The target is the DUF1850 domain-containing protein from Aliicoccus persicus.

Target sequence: MLLFVFVYPFKQVVFEAEGYDNLYLFPGSFELHWVHSIEKEEWFEVYEVVDDSLLLSTSHFKTFGAGVPATSDKETYIEDGYVVYVIENQYEDMHLNVSKNVDTKVIQGDDEYLLYDWFDSYVSVKISIKRVPRIFRF

Starting minibinder sequence: HDRDRDRERLREVAEEALETAKEIAEQPDEEALFEAFLAALRALARRRGLRLEIYPDGARHAVIRSPDDDDRIYVQFIPSGGAIFRLA

Modelled complex:
């Protein structure tokens, strides 16, 4: 039944924009990475798929401007040179601009996608969970 | 249902705010970019009758709330260009 697996709708993470081909991820943990084009510092977020929602688990920053907020209600810790904020918020969908001045990467396991290779600068990209046949990934 | 329509309204707000972020994306200074983005968000929230809470420290973000406080958009500022709007 391998052919059935290719045409049967399966849950996937979908990046889509009007007039562009979709980027599909398997329904599992993935990361969004941003690199400041001038500062070359990296910021990244870890997402998980929970049911039909996107869970932002943690946000990772190399540096902040003035100090760490003493009154922040988010749990924070230091790991591998990052200040890590524990977020744990669920979202139905996300919308972002893709700027070529910020190298936006999507990382899932060994796969790495530079978002600008898929969508032009400042295109509004929607990220959501959809059930899509695997054949659309090829 | 009323929730589905309210959520679609919030998606429209997200798209308008993203267009505004696009218009200010050429600011050379990260603080100037953030302040311009906040000013635009404040104007948008006022125009649409939405509440806006701003968290300027750490992971710089804002929360836009529907009048009923049932639905929220979480806005994350991206230095050097753009923003992420997350519908919760």
């Amino acid at each position: 039944m391998l052919l059935f697996v290719f045409v049967y709708p399966f849950k996937q993470v979908v990046f889509e924009a009007e007039g562009y081909d979709n980027l599909y991820l398997f329904p599992g943990s993935f990361e969004l990475h941003w690199v400041h084009s001038i500062e070359k510092e990296e910021w990244f977020e870890v997402y998980e798929v929970v049911d039909d929602s996107l869970l932002l688990s943690t946000s990772h920053f190399k540096t902040f401007g003035a100090g760490v907020p003493a009154t922040s209600d988010k749990e924070t810790y230091i790991e591998d040179g990052y200040v890590v904020y524990v977020i744990e918020n669920q979202y139905e969908d996300m919308h972002l601009n893709v700027s070529k001045n910020v190298d936006t990467k999507v990382i899932q396991g060994d796969d790495e996608y530079l978002l600008y290779d898929w969508f032009d600068s400042y295109v509004s990209v929607k990220i959501s969970i959809k059930r899509v046949p695997r054949i659309f990934r090829f | 249902h009323d929730r589905d329509r309210d959520r679609e309204r919030l998606r429209e707000v997200a798209e308008e705010a993203l267009e505004t972020a696009k218009e200010i994306a050429e600011q050379p200074d990260e603080e100037a970019l953030f302040e311009a983005f906040l000013a635009a968000l404040r104007a948008l929230a006022r125009r649409r009758g939405l509440r806006l809470e701003i968290y300027p420290d750490g992971a710089r973000h804002a929360v836009i709330r529907s009048p009923d406080d049932d639905d929220r958009i979480y806005v994350q500022f991206i230095p050097s260009g753009g923003a992420i709007f997350r519908l919760a």

All structures and binding outcomes here were computed rather than measured.

It seemed that F85R and R86K, placed together in the starting design, were highly unfavorable to predicted binding. Both lay on the binder's fourth strand, where F85 had paired backbones with target H95, and R86 had formed a salt bridge with target E45 and a hydrogen bond to Y47. Lysine kept the charge but may have lacked arginine's hydrogen-bonding reach. The mutant could not be placed reliably, and neither change was isolated.

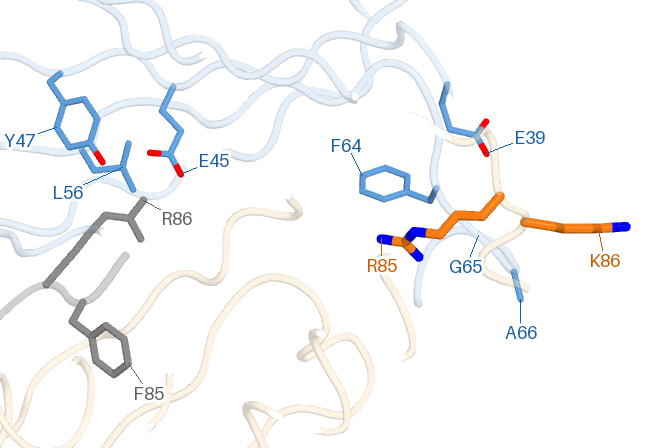
R86K and F85R laid onto the earlier pose near target E45 and Y47, with old side chains gray, new ones orange and target residues blue. These views use one predicted model apiece and draw its polar contacts as dashes; a bond that most other predictions lack is treated as absent in the text.

In a word, the prediction for A88W was worse. The binder's terminal alanine had only grazed target Q90 and Y91. Tryptophan left the binding mode uncertain, perhaps because it was too bulky there.

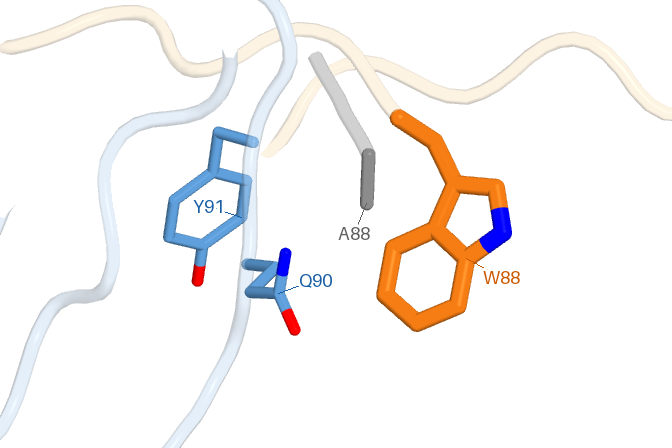
A88W beside target Q90 and Y91.

As for D57F, A83I and A88V, predicted binding suffered. Binder D57 and A88 had been marginal loop contacts, while A83 had paired backbones with target N97. With three larger hydrophobic side chains and no dependable pose, the cause remained unclear.

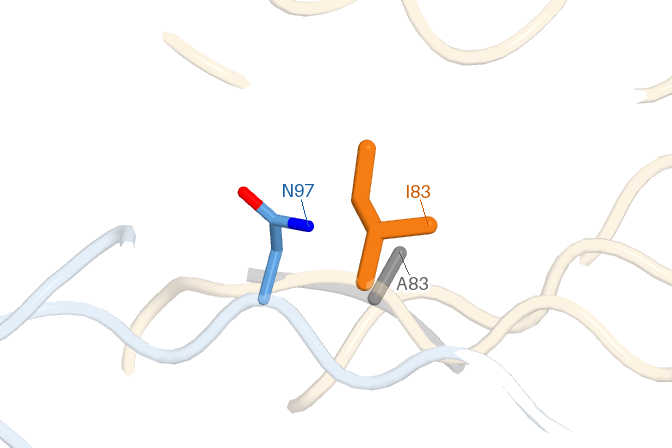
A83I beside target N97.

Grafting E30P onto the running best left its modelled grip about the same, and it was not kept. Proline removed a faint contact between the binder's second helix and target H36, suggesting that the glutamate had contributed little.

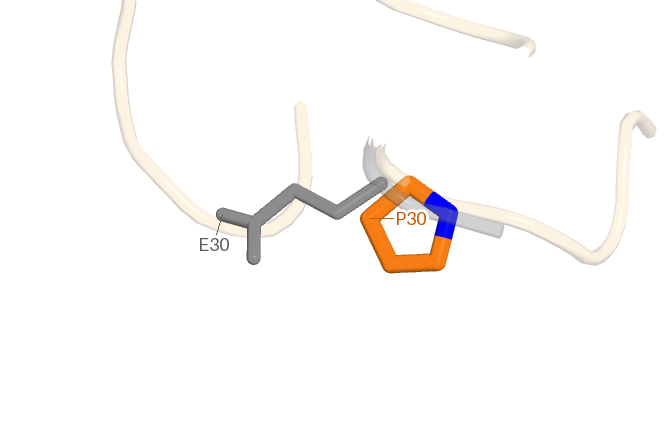
E30P, with the old binder laid onto the new pose and no target residue close enough to draw.

P79A appeared inconsequential for predicted binding and was also left behind. The binder's loop proline had rested against target H36, whereas alanine only brushed H36, S37 and V102. That packing seemed dispensable in this background.

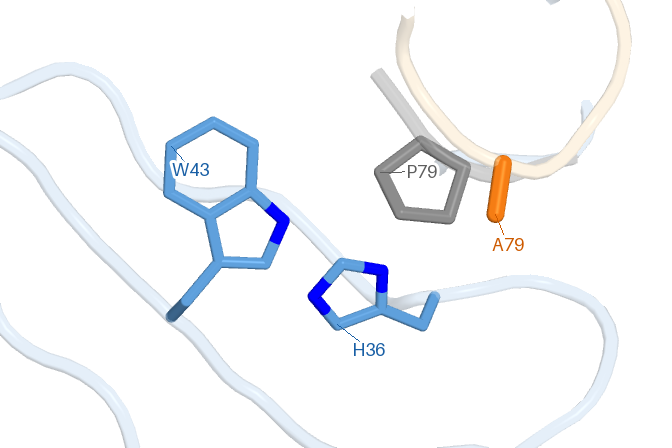
P79A near target H36 and W43.

My one-word summary of the prediction for A59R would be better, and this mutant became the running best. The loop alanine had made no lasting contact, but arginine was long enough to lie against target V68. Binder S80 also gained hydrogen bonds to target H36 and N101, so the benefit may have extended beyond the new side chain.

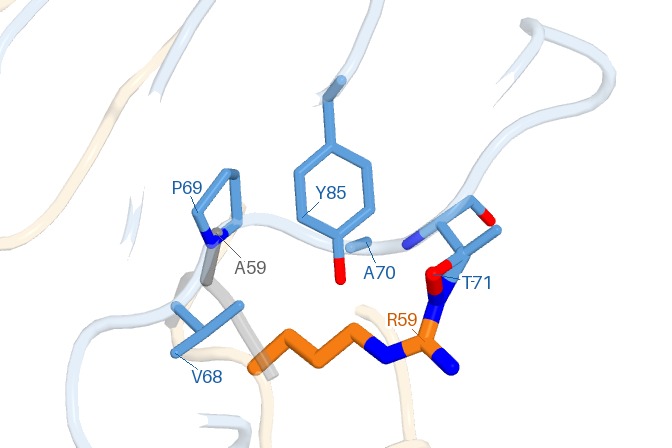
A59R near target V68, P69 and Y85, with the old binder laid onto the new pose.

With R11H and R86L, predicted binding suffered badly, and no trustworthy pose emerged. R11, on the binder's first helix, had formed salt bridges with target E92 and D93, and R86 with target E45. Neither replacement offered a dependable positive charge, which probably mattered against these acidic residues, although the two losses could not be separated.

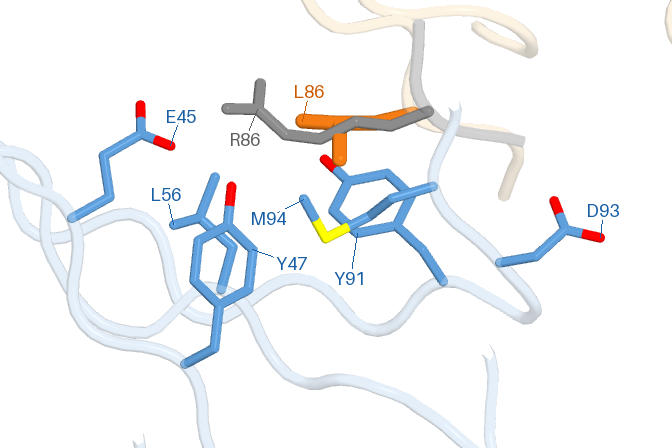
R86L among target E45, Y47, Y91 and M94.

Grafting I84S onto the running best loosened its modelled grip. From the fourth strand, isoleucine had packed against target W34 and L96, while serine scarcely reached M94, H95 and L96. A small polar group presumably left this hydrophobic patch poorly covered.

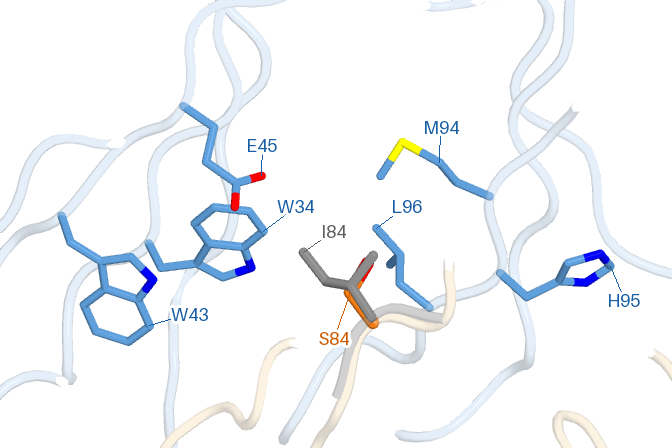
I84S near target W34, M94 and L96.

It seemed that P79S was unfavorable to predicted binding. Proline had been leaning on target W43, but serine only skimmed S37 and V102, and binder R11 lost its salt bridges. Because alanine had been tolerated earlier, losing the ring was an incomplete explanation; serine's polarity or the changed background may have mattered.

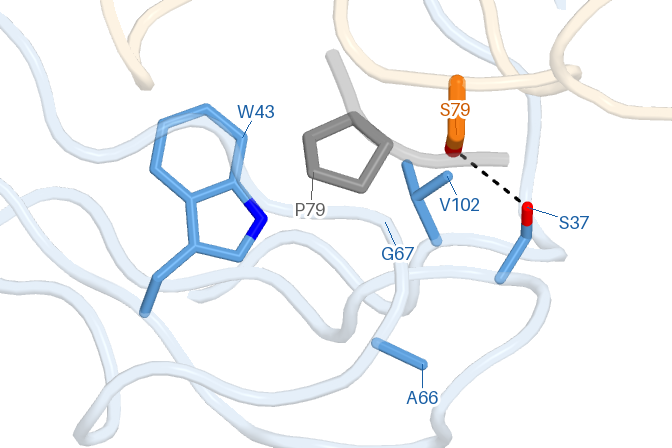
P79S near target S37, W43 and V102.

Summed up in a word, L18Q was predicted to be worse. From the first helix, leucine had packed against target H95, L96, N97 and S124. Glutamine kept most of that contact and added hydrogen bonds to S124 and the L96 backbone, but these apparently did not repay the cost of burying a polar amide.

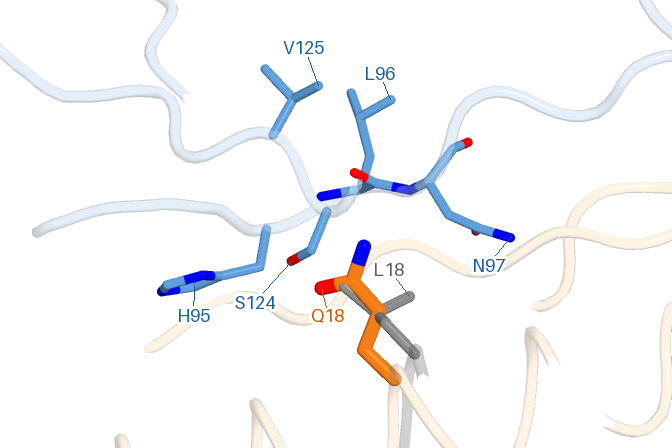
L18Q beside target H95, L96, N97 and S124.

On the matter of S80E and F85V, predicted binding improved, and both entered the running best. In the binder's loop, glutamate kept serine's hydrogen bond to target H36, added packing on S99 and traded a backbone-mediated bond with N101 for one with Y122. Valine preserved the strand pairing with target H95. The new contacts pointed toward E80, though neither change was tested alone.

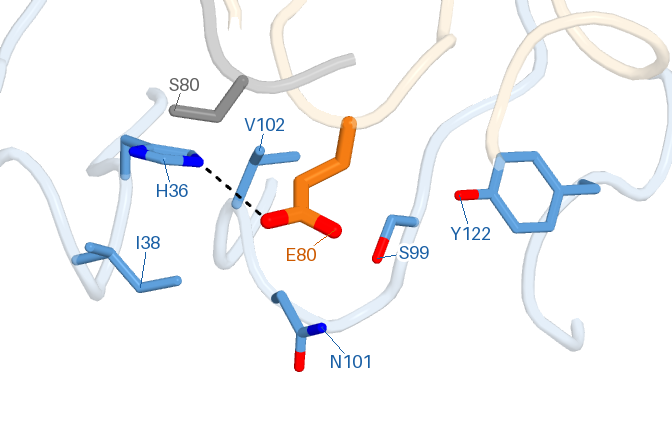
S80E near target H36, S99, N101 and Y122.

Adding R11F and P79A to the running best weakened its modelled hold. Phenylalanine lay against target H95 but gave up the salt bridges to E92 and D93, while alanine exchanged packing on target H36 and W43 for S37. The earlier neutral result for P79A made the lost charge the likelier cause, without proving it.

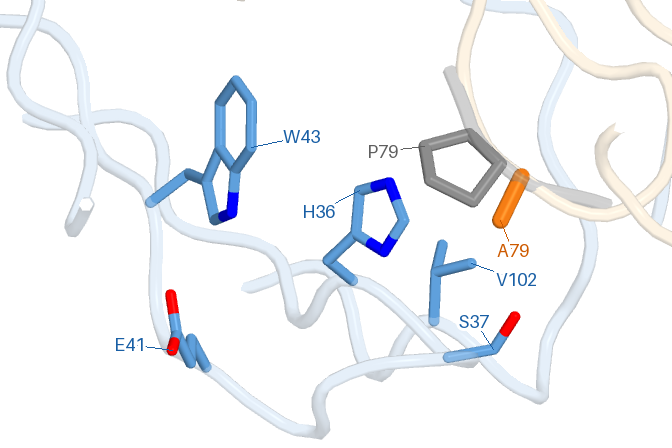
P79A near target H36, S37 and W43.

A25L and A83L appeared favorable to predicted binding and were carried forward. Binder position 25, on the first helix, still packed against target Y122, although binder K22 no longer did. Position 83 kept its backbone pairing with target N97. These contacts did little to explain the gain.

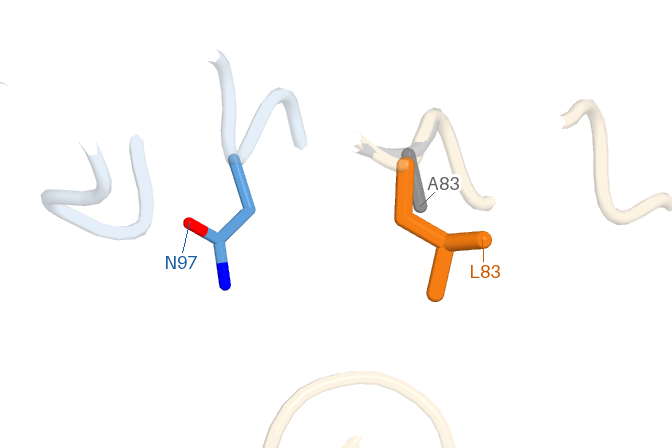
A83L beside target N97.

If I had to sum up L25A, G82Q and V85F in a word, the prediction was better, and this mutant became the running best. The two reversions preserved contact with target Y122 and H95. On the fourth strand, glycine had hardly met the target, whereas glutamine packed against N97 and S99 and hydrogen-bonded to the S99 backbone. That plausibly helped, but the pose also shifted, bringing binder R11 and A14 against target H95.

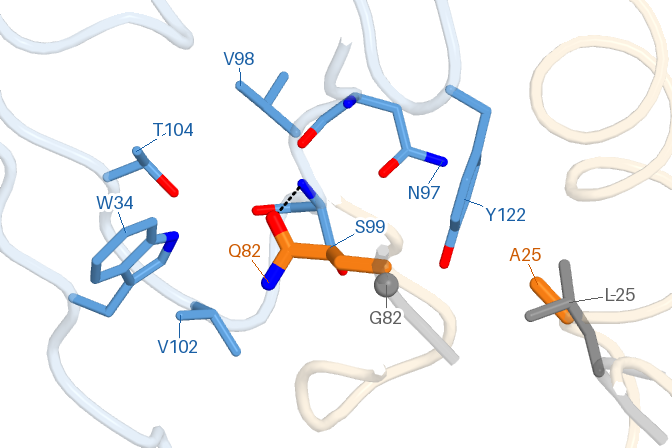
G82Q and L25A near target N97, S99 and Y122.

When it came to R59N and F85W, predicted binding suffered. The shorter asparagine lost arginine's by then light contact with target V68, while tryptophan kept the strand pairing and packed on target H95. The pose moved and binder R11 and A14 lost their packing on H95, perhaps displaced by the larger ring, though either change could have been responsible.

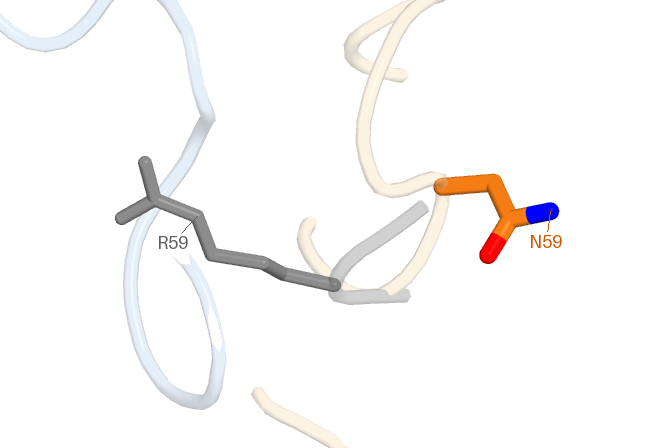
R59N, with the old binder laid onto the new pose and no target residue close enough to draw.

Grafting Q76K onto the running best loosened its predicted grip. Glutamine, on the binder's third strand, had hydrogen-bonded to the backbone of target G67. Lysine lay against W43 instead, and binder H61 lost contact with target A70. The neutral amide seemed better suited to holding this target loop.

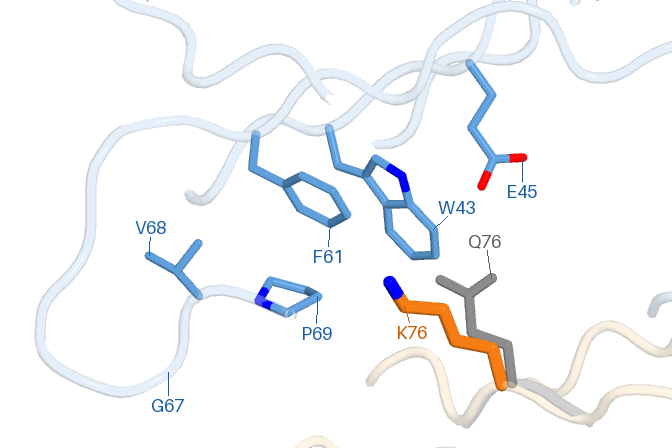
Q76K near target W43, G67 and V68.

It seemed that L83Y was favorable to predicted binding, and it was kept. The fourth-strand hydrogen bond to target N97 persisted, while binder E80 lost contacts with target N101 and Y122. No new contact explained the gain; tyrosine's preference for strands may have steadied the binder.

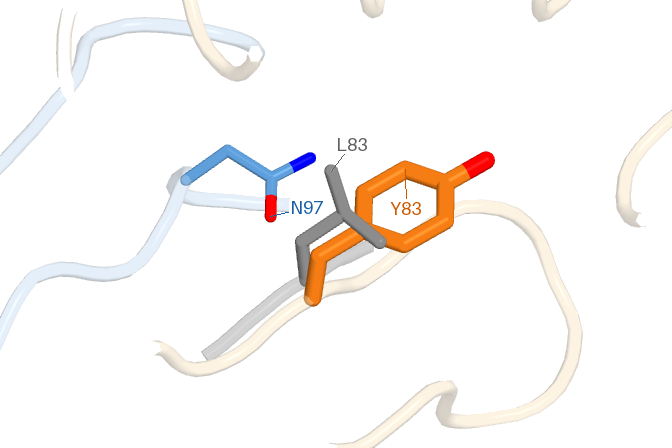
L83Y beside target N97.

That mutant was the best overall, with a confidently modelled interface and predicted binding far better than the start. Its net changes were A59R, S80E, G82Q and A83Y.

Final sequence: HDRDRDRERLREVAEEALETAKEIAEQPDEEALFEAFLAALRALARRRGLRLEIYPDGRRHAVIRSPDDDDRIYVQFIPEGQYIFRLA

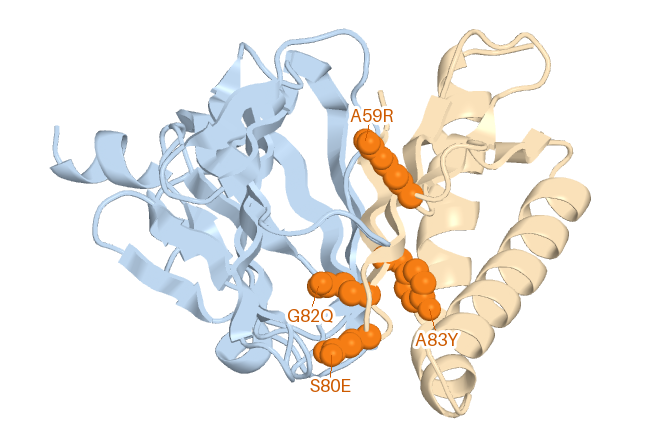
The final complex, with the target pale blue, the binder pale orange and side chains differing from the start as orange spheres.

The predictions favored a binder whose fourth strand paired with the target from E92 to N97, supported by hydrophobic side chains: I84 against target W34, and L18 against target H95, L96 and N97. They also appeared to favor arginine at binder position 86, facing target E45 and Y47, and at 11, facing E92 and D93, although both were only replaced alongside other changes.

Around that core, the predictions preferred R59 reaching target V68, P69 and Y85, Q76 bonding to the G67 backbone, and tyrosine at 83. The polar E80 and Q82, near target S37, N97 and V102, arrived in favorable combinations, and position 85 accepted phenylalanine or valine. The models argued against polar replacements at binder positions 18 and 84, serine at 79, lysine at 76 and tryptophan at 88.